# Nanobody substitutions at the surface of an arsenate reductase

The target is a glutaredoxin-dependent arsenate reductase from Gammaproteobacteria, and the binder is a 120-residue nanobody.

Target sequence: MVDRTMRVEIWHRPTCSNSRGALEIILEAGIEPVIVDYVNNPPDKTRLKKAIKDAGLRVRDAIRSKEPEYQAQGLDDPTLSDDALLQAMVRTPKLINRPFVFTAKGTRLCRPPETVLEIL

Starting nanobody: EVQLVESGGGLVQAGGSLRLSCAASGFTFSETTMDWYRQAPGKQRVVVASILHSGTTAYSNSVKGRFTISRDNAKNTVYLQMNSLKPEDTAVYYCAAIDYTPDTKFSIYWGQGTQVTVSS

This is the structural model for those sequences.
């Protein structure tokens, strides 16, 4: 088993300061990450659900309520199921909070960006 | 037992093209993220391209616009089309499979590598 190469995957949004900050920390650690433009290339529902669970979050912890689409789609309704929220997030990827970062040590939603240090 | 077997490497003049293949077995290929890495002499192994099970791709900055990763789930094979090759692309190229099924983290399985040499 040879795991000496650090693989870091980041679901990146260049317009987001937390996402840029996490990426900067990864680069400063000497790691070239796999950068996923998740808004234009969204995960499927199964992958998104896994990411949220692995980060230790509830689905509502991972949805970005600041997006206009959150209110427009009525996603603040507390009776909506996790599955309904996940479908909305995949359909409208800006609703996915960022950045998720994945390493061999774990998965985190890096808000604040320094959270990424826990899995490097 | 996971097996990854790279092929298609060789010697090519600068400006030329090569297509690498990686035949995979021992896991559910269609549900697995596949990467290409490279390791130049005396350097660390670094990611070149990634293709997620969804078909989403990501590339390192050094190869964007020149390299294309693709997959054929029916053949359990991932490809790297390398165009406009430069001497600095000289390296051993490795196929990797990224297994997200472990809780909170992932495992990496590596192929044996194929040599690509780009002469000026």
């Amino acid at each position: 088993m040879v795991d000496r190469t650090m693989r870091v995957e980041i679901w990146h949004r260049p317009t987001c300061s937390n996402s840029r900050g996490a990426l900067e920390i990864i680069l400063e650690a000497g790691i070239e990450p796999v950068i996923v433009d998740y808004v234009n290339n969204p995960p499927d529902k199964t992958r998104l659900k896994k990411a949220i669970k692995d980060a230790g979050l509830r689905v509502r912890d991972a949805i970005r309520s600041k997006e206009p689409e959150y209110q427009a789609q009525g996603l603040d309704d507390p009776t909506l199921s996790d599955d309904a929220l996940l479908q909305a997030m995949v359909r409208t990827p800006k609703l996915i909070n960022r950045p998720f970062v994945f390493t061999a040590k774990g998965t985190r939603l890096c808000r604040p960006p320094e959270t990424v240090l826990e899995i490097l | 037992e996971v097996q990854l077997v790279e092929s298609g490497g060789g010697l090519v003049q600068a400006g030329g093209s090569l297509r690498l293949s990686c035949a995979a077995s021992g896991f559910t290929f269609s549900e697995t993220t596949m990467d290409w890495y490279r390791q130049a002499p005396g350097k660390q192994r670094v990611v070149v391209a990634s293709i997620l099970h969804s078909g989403t791709t990501a590339y390192s900055n050094s190869v964007k616009g020149r390299f294309t990763i693709s997959r054929d789930n029916a053949k359990n094979t991932v490809y790297l089309q390398m165009n406009s090759l430069k001497p600095e692309d000289t390296a051993v190229y490795y196929c990797a499979a990224i297994d997200y099924t472990p809780d909170t983290k992932f495992s990496i399985y590596w192929g044996q590598g194929t040599q690509v040499t780009v002469s000026s």

All structures and outcomes described here are computed predictions, and none has been measured. Residues are numbered sequentially along each chain, without an antibody numbering scheme.

The site spans several target strands, neighboring loops and the helical residues Arg47, Lys50 and Asp54. Target Arg7 lies in a loop, where binder Asp35, Ser50 and Tyr100 make polar contacts with it and binder Tyr37, Ile98, Phe106 and Ile108 surround it. CDR3 also runs alongside the target segment from Phe102 to Thr107, while CDR2 reaches target Asn41 and Asp44. The framework covers target Thr5, Glu32 and Val34.

Each round modifies the parent, meaning the best design so far, and its substitutions are carried forward only if the variant ranks better.

## Round 1: Asp35Ser

Asp35Ser in CDR1 ranks far worse than the starting design. The aspartate forms a salt bridge with target Arg7, which the shorter, neutral serine cannot reproduce. The variant has no reliable placement on the target, so the missing charge pair is a likely cause but remains an inference.

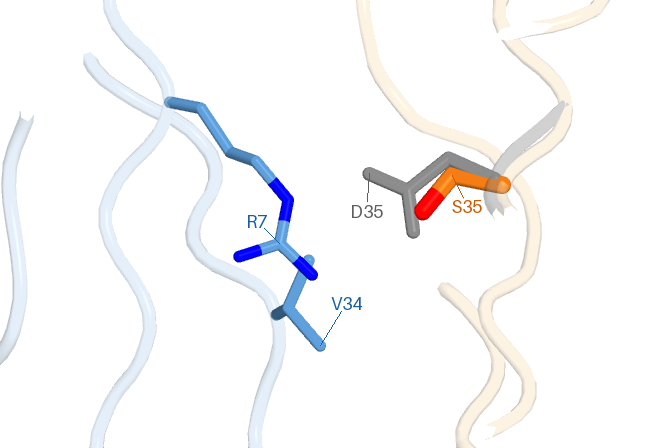
Asp35Ser overlaid on the parent's pose, with the old side chain in gray, the new one in orange and target Arg7 and Val34 in blue. Throughout, dashed lines are the polar contacts of just the one model drawn; some don't hold up in repeat predictions, and the text doesn't count them.

## Round 2: Leu52Tyr and Phe106His

Together, Leu52Tyr in CDR2 and Phe106His in CDR3 are predicted to diminish binding sharply. In the parent, Leu52 only grazes target Glu9, whereas Phe106 rests against target Arg7, Phe102, Thr103 and Ala104. Histidine puts a smaller, more polar ring in that patch, and tyrosine adds bulk to CDR2. Either could be responsible, and the variant's position is too uncertain to interpret.

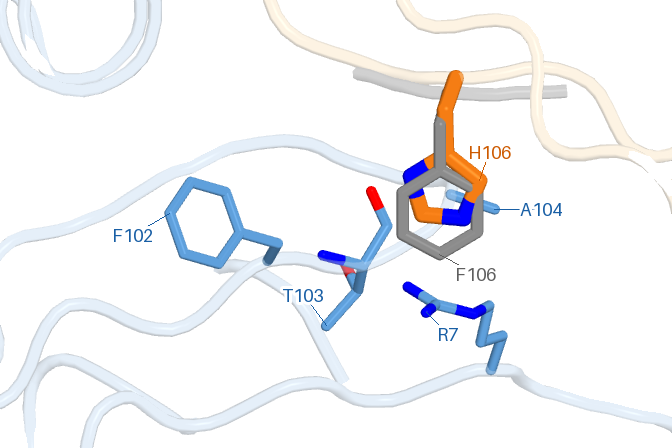
Phe106His beside target Arg7, Phe102, Thr103 and Ala104.

## Round 3: Phe106Ser

On its own, Phe106Ser is far inferior to the parent by the score. Serine offers little of the nonpolar surface that the ring lays against target Arg7 and Phe102 through Ala104, and no dependable complex emerges. This isolated substitution suggests that position 106 needs a substantial hydrophobic side chain.

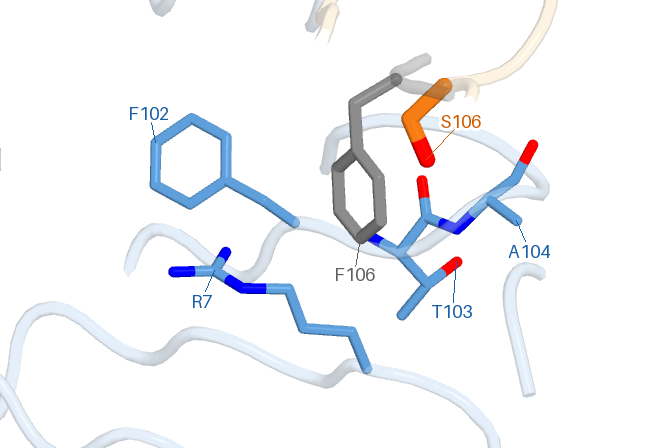
Phe106Ser with target Arg7, Phe102, Thr103 and Ala104.

## Round 4: Leu52Lys

The Leu52Lys variant ranks much worse than its parent. Leucine has only marginal contact with target Glu9, and a lysine might in principle pair with that acid. No convincing bound arrangement is found, however, and the slight original contact does not explain so large a loss.

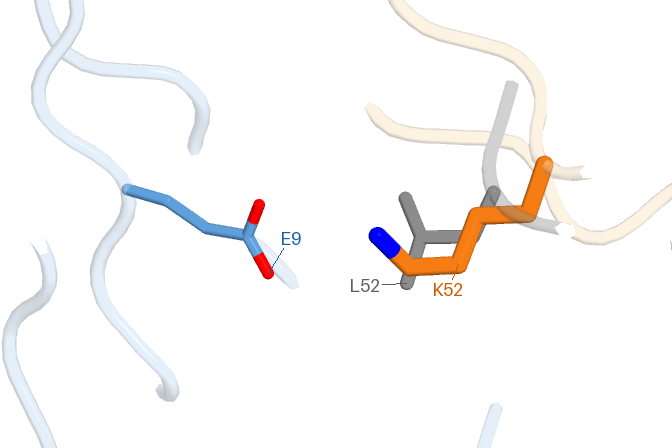
Leu52Lys near target Glu9.

## Round 5: Ile98Leu and Tyr100Phe

Combining Ile98Leu and Tyr100Phe in CDR3 is predicted to diminish binding greatly. The parent's Ile98 lies against target Arg7, while its Tyr100 hydrogen-bonds to target Arg7 and Glu9 and leans on Arg47. Phenylalanine keeps the ring but lacks the hydroxyl, which may be why the variant finds no clear placement. The shifted branch of leucine could also contribute.

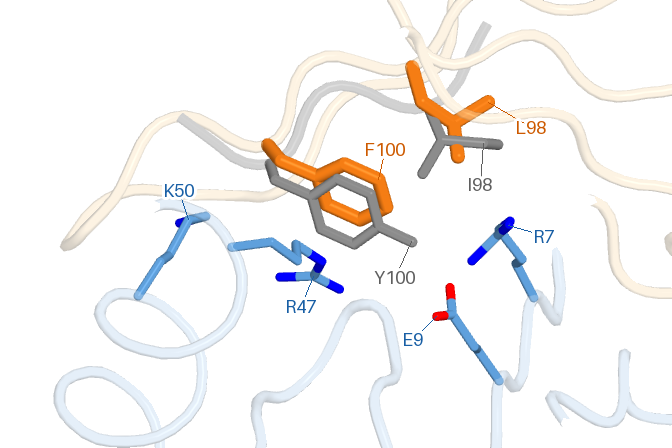
Tyr100Phe and Ile98Leu with target Arg7, Glu9, Arg47 and Lys50.

## Round 6: Thr104Lys and Phe106Leu

With Thr104Lys and Phe106Leu in CDR3, the design ranks better and becomes the parent. Lys104 keeps threonine's backbone-mediated hydrogen bonds to target Asp54 and Thr107. Leu106 gives up contact with target Arg7, but still covers target Phe102, Thr103 and Ala104 and adds a main-chain hydrogen bond to the Thr103 backbone. Elsewhere, binder Tyr100 gains packing against target Glu9 and a backbone hydrogen bond to target Lys50.

Leucine is smaller than phenylalanine but, unlike histidine or serine, remains hydrophobic, so it may let the loop settle closer to the target strand. Neither substitution is tested alone, and the gain belongs to the pair.

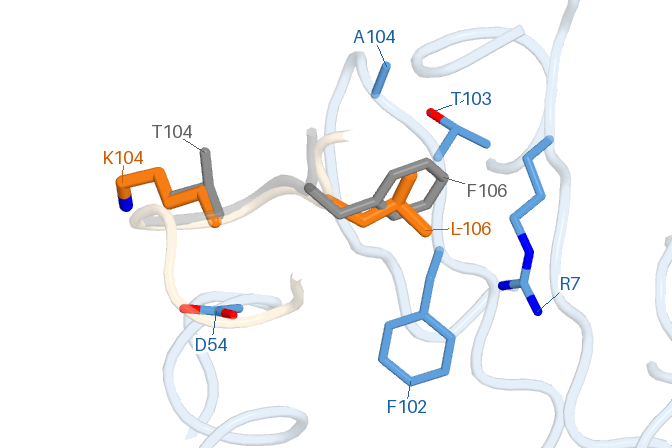
Phe106Leu and Thr104Lys with target Arg7, Asp54, Phe102, Thr103 and Ala104.

## Round 7: Asp35Ser and Ser50Thr

Asp35Ser paired with Ser50Thr in CDR2 is markedly inferior to the new parent by the score. Binder Asp35 packs and forms a salt bridge with target Arg7, and binder Ser50 hydrogen-bonds to the same arginine while touching target Val34. The variant cannot be positioned with confidence. Given round 1, losing the aspartate may be explanation enough, leaving the effect of threonine's extra methyl group unknown.

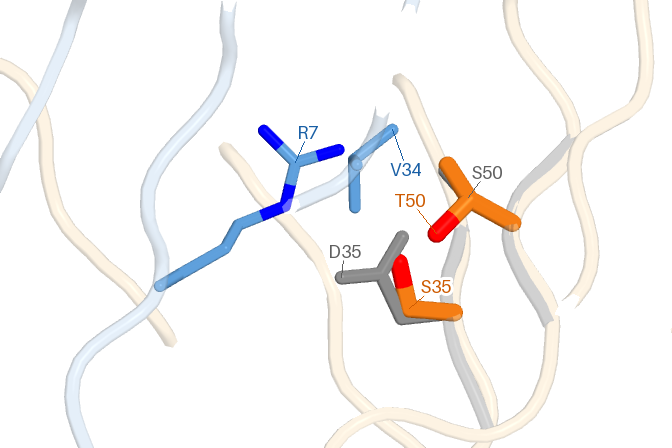
Ser50Thr and Asp35Ser overlaid on the parent's pose, with target Arg7 and Val34.

## Round 8: Tyr100Gly and Thr101Ser

The adjacent CDR3 substitutions Tyr100Gly and Thr101Ser rank far worse. The parent's Tyr100 engages target Arg7, Glu9 and Arg47, plus Lys50 through its backbone, whereas its Thr101 merely brushes that lysine. Glycine removes both ring and hydroxyl and makes the loop more flexible. It is the likelier cause, although the substitutions are not separated and no trustworthy complex results.

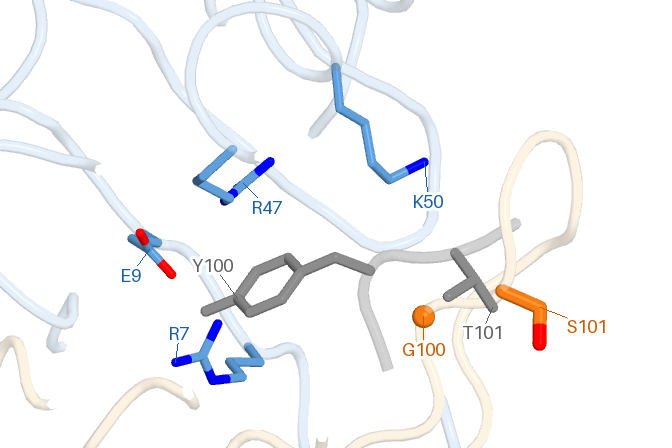
Tyr100Gly and Thr101Ser with target Arg7, Glu9, Arg47 and Lys50.

## Round 9: Tyr100Pro

Tyr100Pro is predicted to diminish binding severely. Proline holds no persistent contact with the target, so the tyrosine's hydrogen bonds and packing disappear. Further along CDR3, the backbone bond from Pro102 to target Lys50 gives way to one from Asp103, and Lys104 loses its bond to target Asp54. Binder Asp103 also moves away from the like charge of Asp54, but any such relief appears too small to compensate.

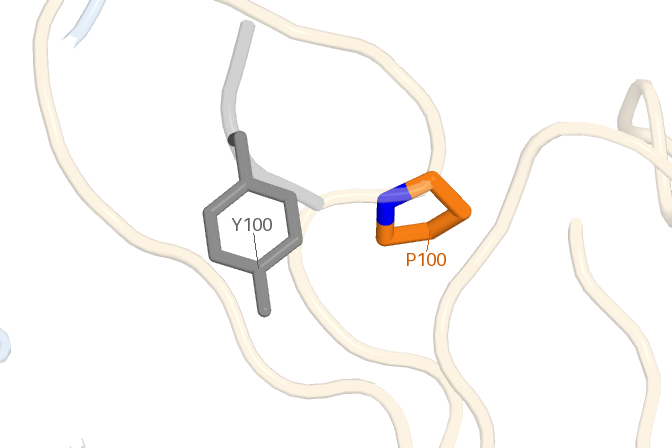
Tyr100Pro with the parent overlaid on the new pose and no target residue close enough to draw.

## Round 10: Lys104Asn

By the score, Lys104Asn is far inferior to the parent. Asparagine lies against target Asp54 and hydrogen-bonds to its backbone, but the bonds to target Thr107 are gone. Binder Tyr100 also stops packing against target Glu9, and both it and binder Pro102 lose their backbone bonds to target Lys50. The short amide may draw the loop into a different arrangement at the expense of pairing with the strand.

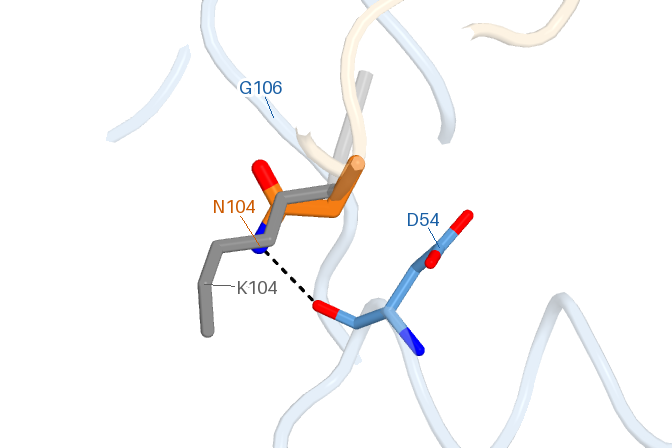
Lys104Asn beside target Asp54 and Gly106.

## Round 11: Ile98Leu and Tyr100Lys

A variant carrying Ile98Leu and Tyr100Lys ranks much worse. Both original residues contact target Arg7, and the tyrosine also reaches target Glu9, Arg47 and Lys50. Lysine could pair with the glutamate, but it lacks a ring and brings positive charge into largely basic surroundings. This explanation is tentative, since the bound geometry is unresolved and Ile98Leu is again not isolated.

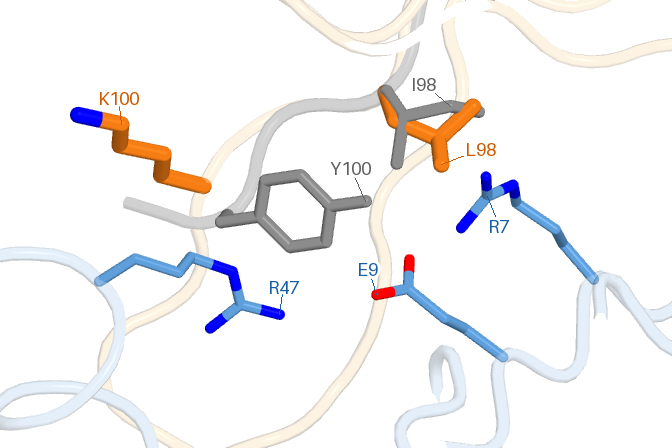
Tyr100Lys and Ile98Leu overlaid on the parent's pose, with target Arg7, Glu9 and Arg47.

## Round 12: Ile108Gln

Ile108Gln, late in CDR3, is predicted to diminish binding substantially. Glutamine still rests against target Arg7, as isoleucine does, but binder His53 in CDR2 loses its hydrogen bond to target Asp44. A branched hydrocarbon may suit the arginine's aliphatic stem better than a flexible amide, although the contacts do not fully account for the size of the drop.

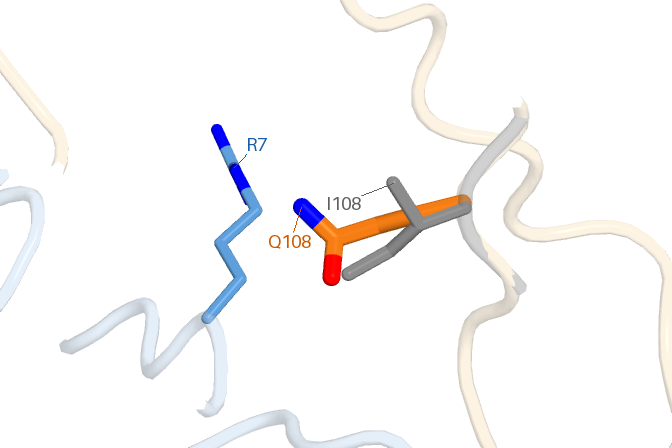
Ile108Gln next to target Arg7.

## Round 13: Leu52Val and Asp103Gly

Leu52Val with Asp103Gly proves greatly inferior by the score. In this parent, Leu52 skims target Val36, and Asp103 in CDR3 sits near the like charge of target Asp54. Removing that repulsion might be expected to help, yet the variant lacks a credible docked position. Added loop flexibility or the shorter valine could be the cause, and the contacts do not settle it.

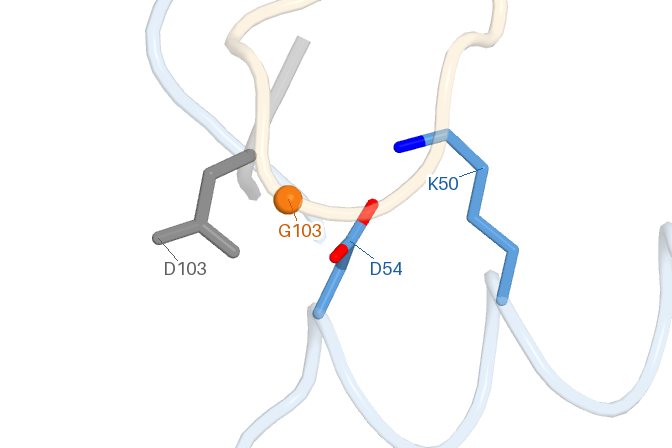
Asp103Gly with target Lys50 and Asp54.

## Round 14: Lys104Gly

Lys104Gly is predicted to boost binding, and it joins Leu106 in a new parent. Glycine drops the bond to target Asp54 but preserves the main-chain pairing with target Thr107. Binder Leu106 gains contact with target Arg7, and binder Lys105 with target Lys105. Backbone bonding to target Lys50 passes from binder Tyr100 and Pro102 to Thr101, while binder Asp103 is no longer close to target Asp54.

Threonine, lysine and glycine all maintain the Thr107 pairing, whereas asparagine does not. Position 104 therefore seems to act mainly through its backbone, with glycine perhaps freeing its neighbors to fit more closely.

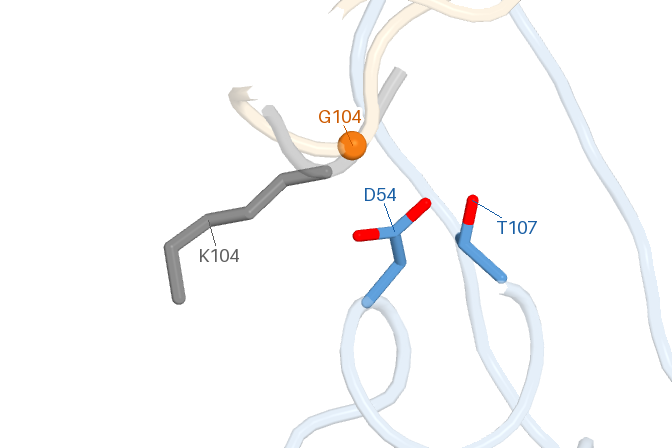
Lys104Gly with target Asp54 and Thr107.

## Round 15: Ala58Arg

Against the updated parent, Ala58Arg in CDR2 ranks far worse. Alanine makes only glancing contact with the target strand at Val34 and Ile35. A long, charged side chain may be hard to accommodate beside those nonpolar residues, but the modelled complex is too uncertain to confirm crowding.

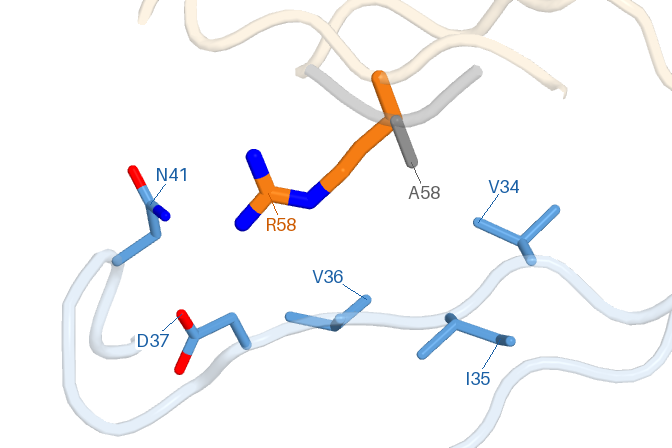
Ala58Arg with target Val34, Ile35, Val36, Asp37 and Asn41.

## Round 16: Tyr100Pro

In the Gly104 parent, Tyr100Pro is again far inferior by the score. Tyrosine here hydrogen-bonds to target Glu9 and lies against both Glu9 and Arg47, while proline sustains no contact. The backbone bonds from binder Thr101 to target Lys50 and from binder Gly104 to target Thr107 also vanish. As in round 9, proline appears to distort the loop as well as remove a useful side chain.

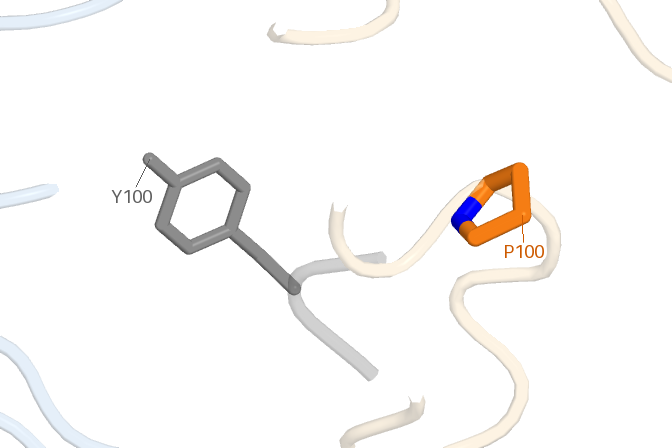
Tyr100Pro with the parent superimposed on the variant's pose, where no target residue is near enough to show.

## The design with Thr104Gly and Phe106Leu

The best design overall comes from round 14 and differs from the start by Thr104Gly and Phe106Leu. It ranks far better than the starting nanobody, and confidence in its predicted interface is moderate.

Final nanobody: EVQLVESGGGLVQAGGSLRLSCAASGFTFSETTMDWYRQAPGKQRVVVASILHSGTTAYSNSVKGRFTISRDNAKNTVYLQMNSLKPEDTAVYYCAAIDYTPDGKLSIYWGQGTQVTVSS

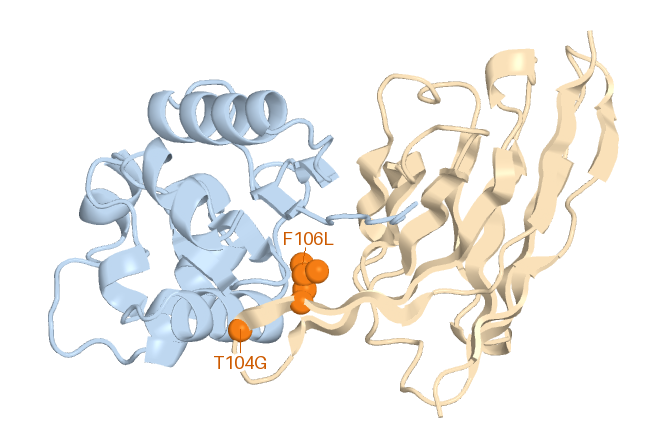
The whole final complex, with the target in pale blue, the binder in pale orange and the Thr104Gly and Phe106Leu positions as orange spheres.

## What the predictions favor against this target

The predictions favor a binder that surrounds target Arg7 with an acid at position 35, a small hydrogen-bonding residue at 50 and hydrophobic side chains at 98, 106 and 108. Single substitutions support this view at 35, 106 and 108, while positions 50 and 98 change only in pairs. At binder position 100, tyrosine supplies a hydroxyl for target Glu9 and a ring for target Arg47, and every variant lacking it ranks far worse.

CDR3 fares best when its backbone pairs with target Thr103 and Thr107, as it does with leucine at 106 and glycine at 104. Around this core, binder Tyr37, Arg45 and Trp110 cover target Thr5, Arg45 forms a salt bridge with target Asp3, and binder His53 bonds to target Asp44, although none of these positions is varied.

The predictions argue against removing the charge at binder position 35, placing polar residues at 106 or 108, or introducing long basic side chains at 52 or 58. They also disfavor proline at 100 and asparagine at 104, both of which disturb the backbone hydrogen bonds that hold CDR3 against the target.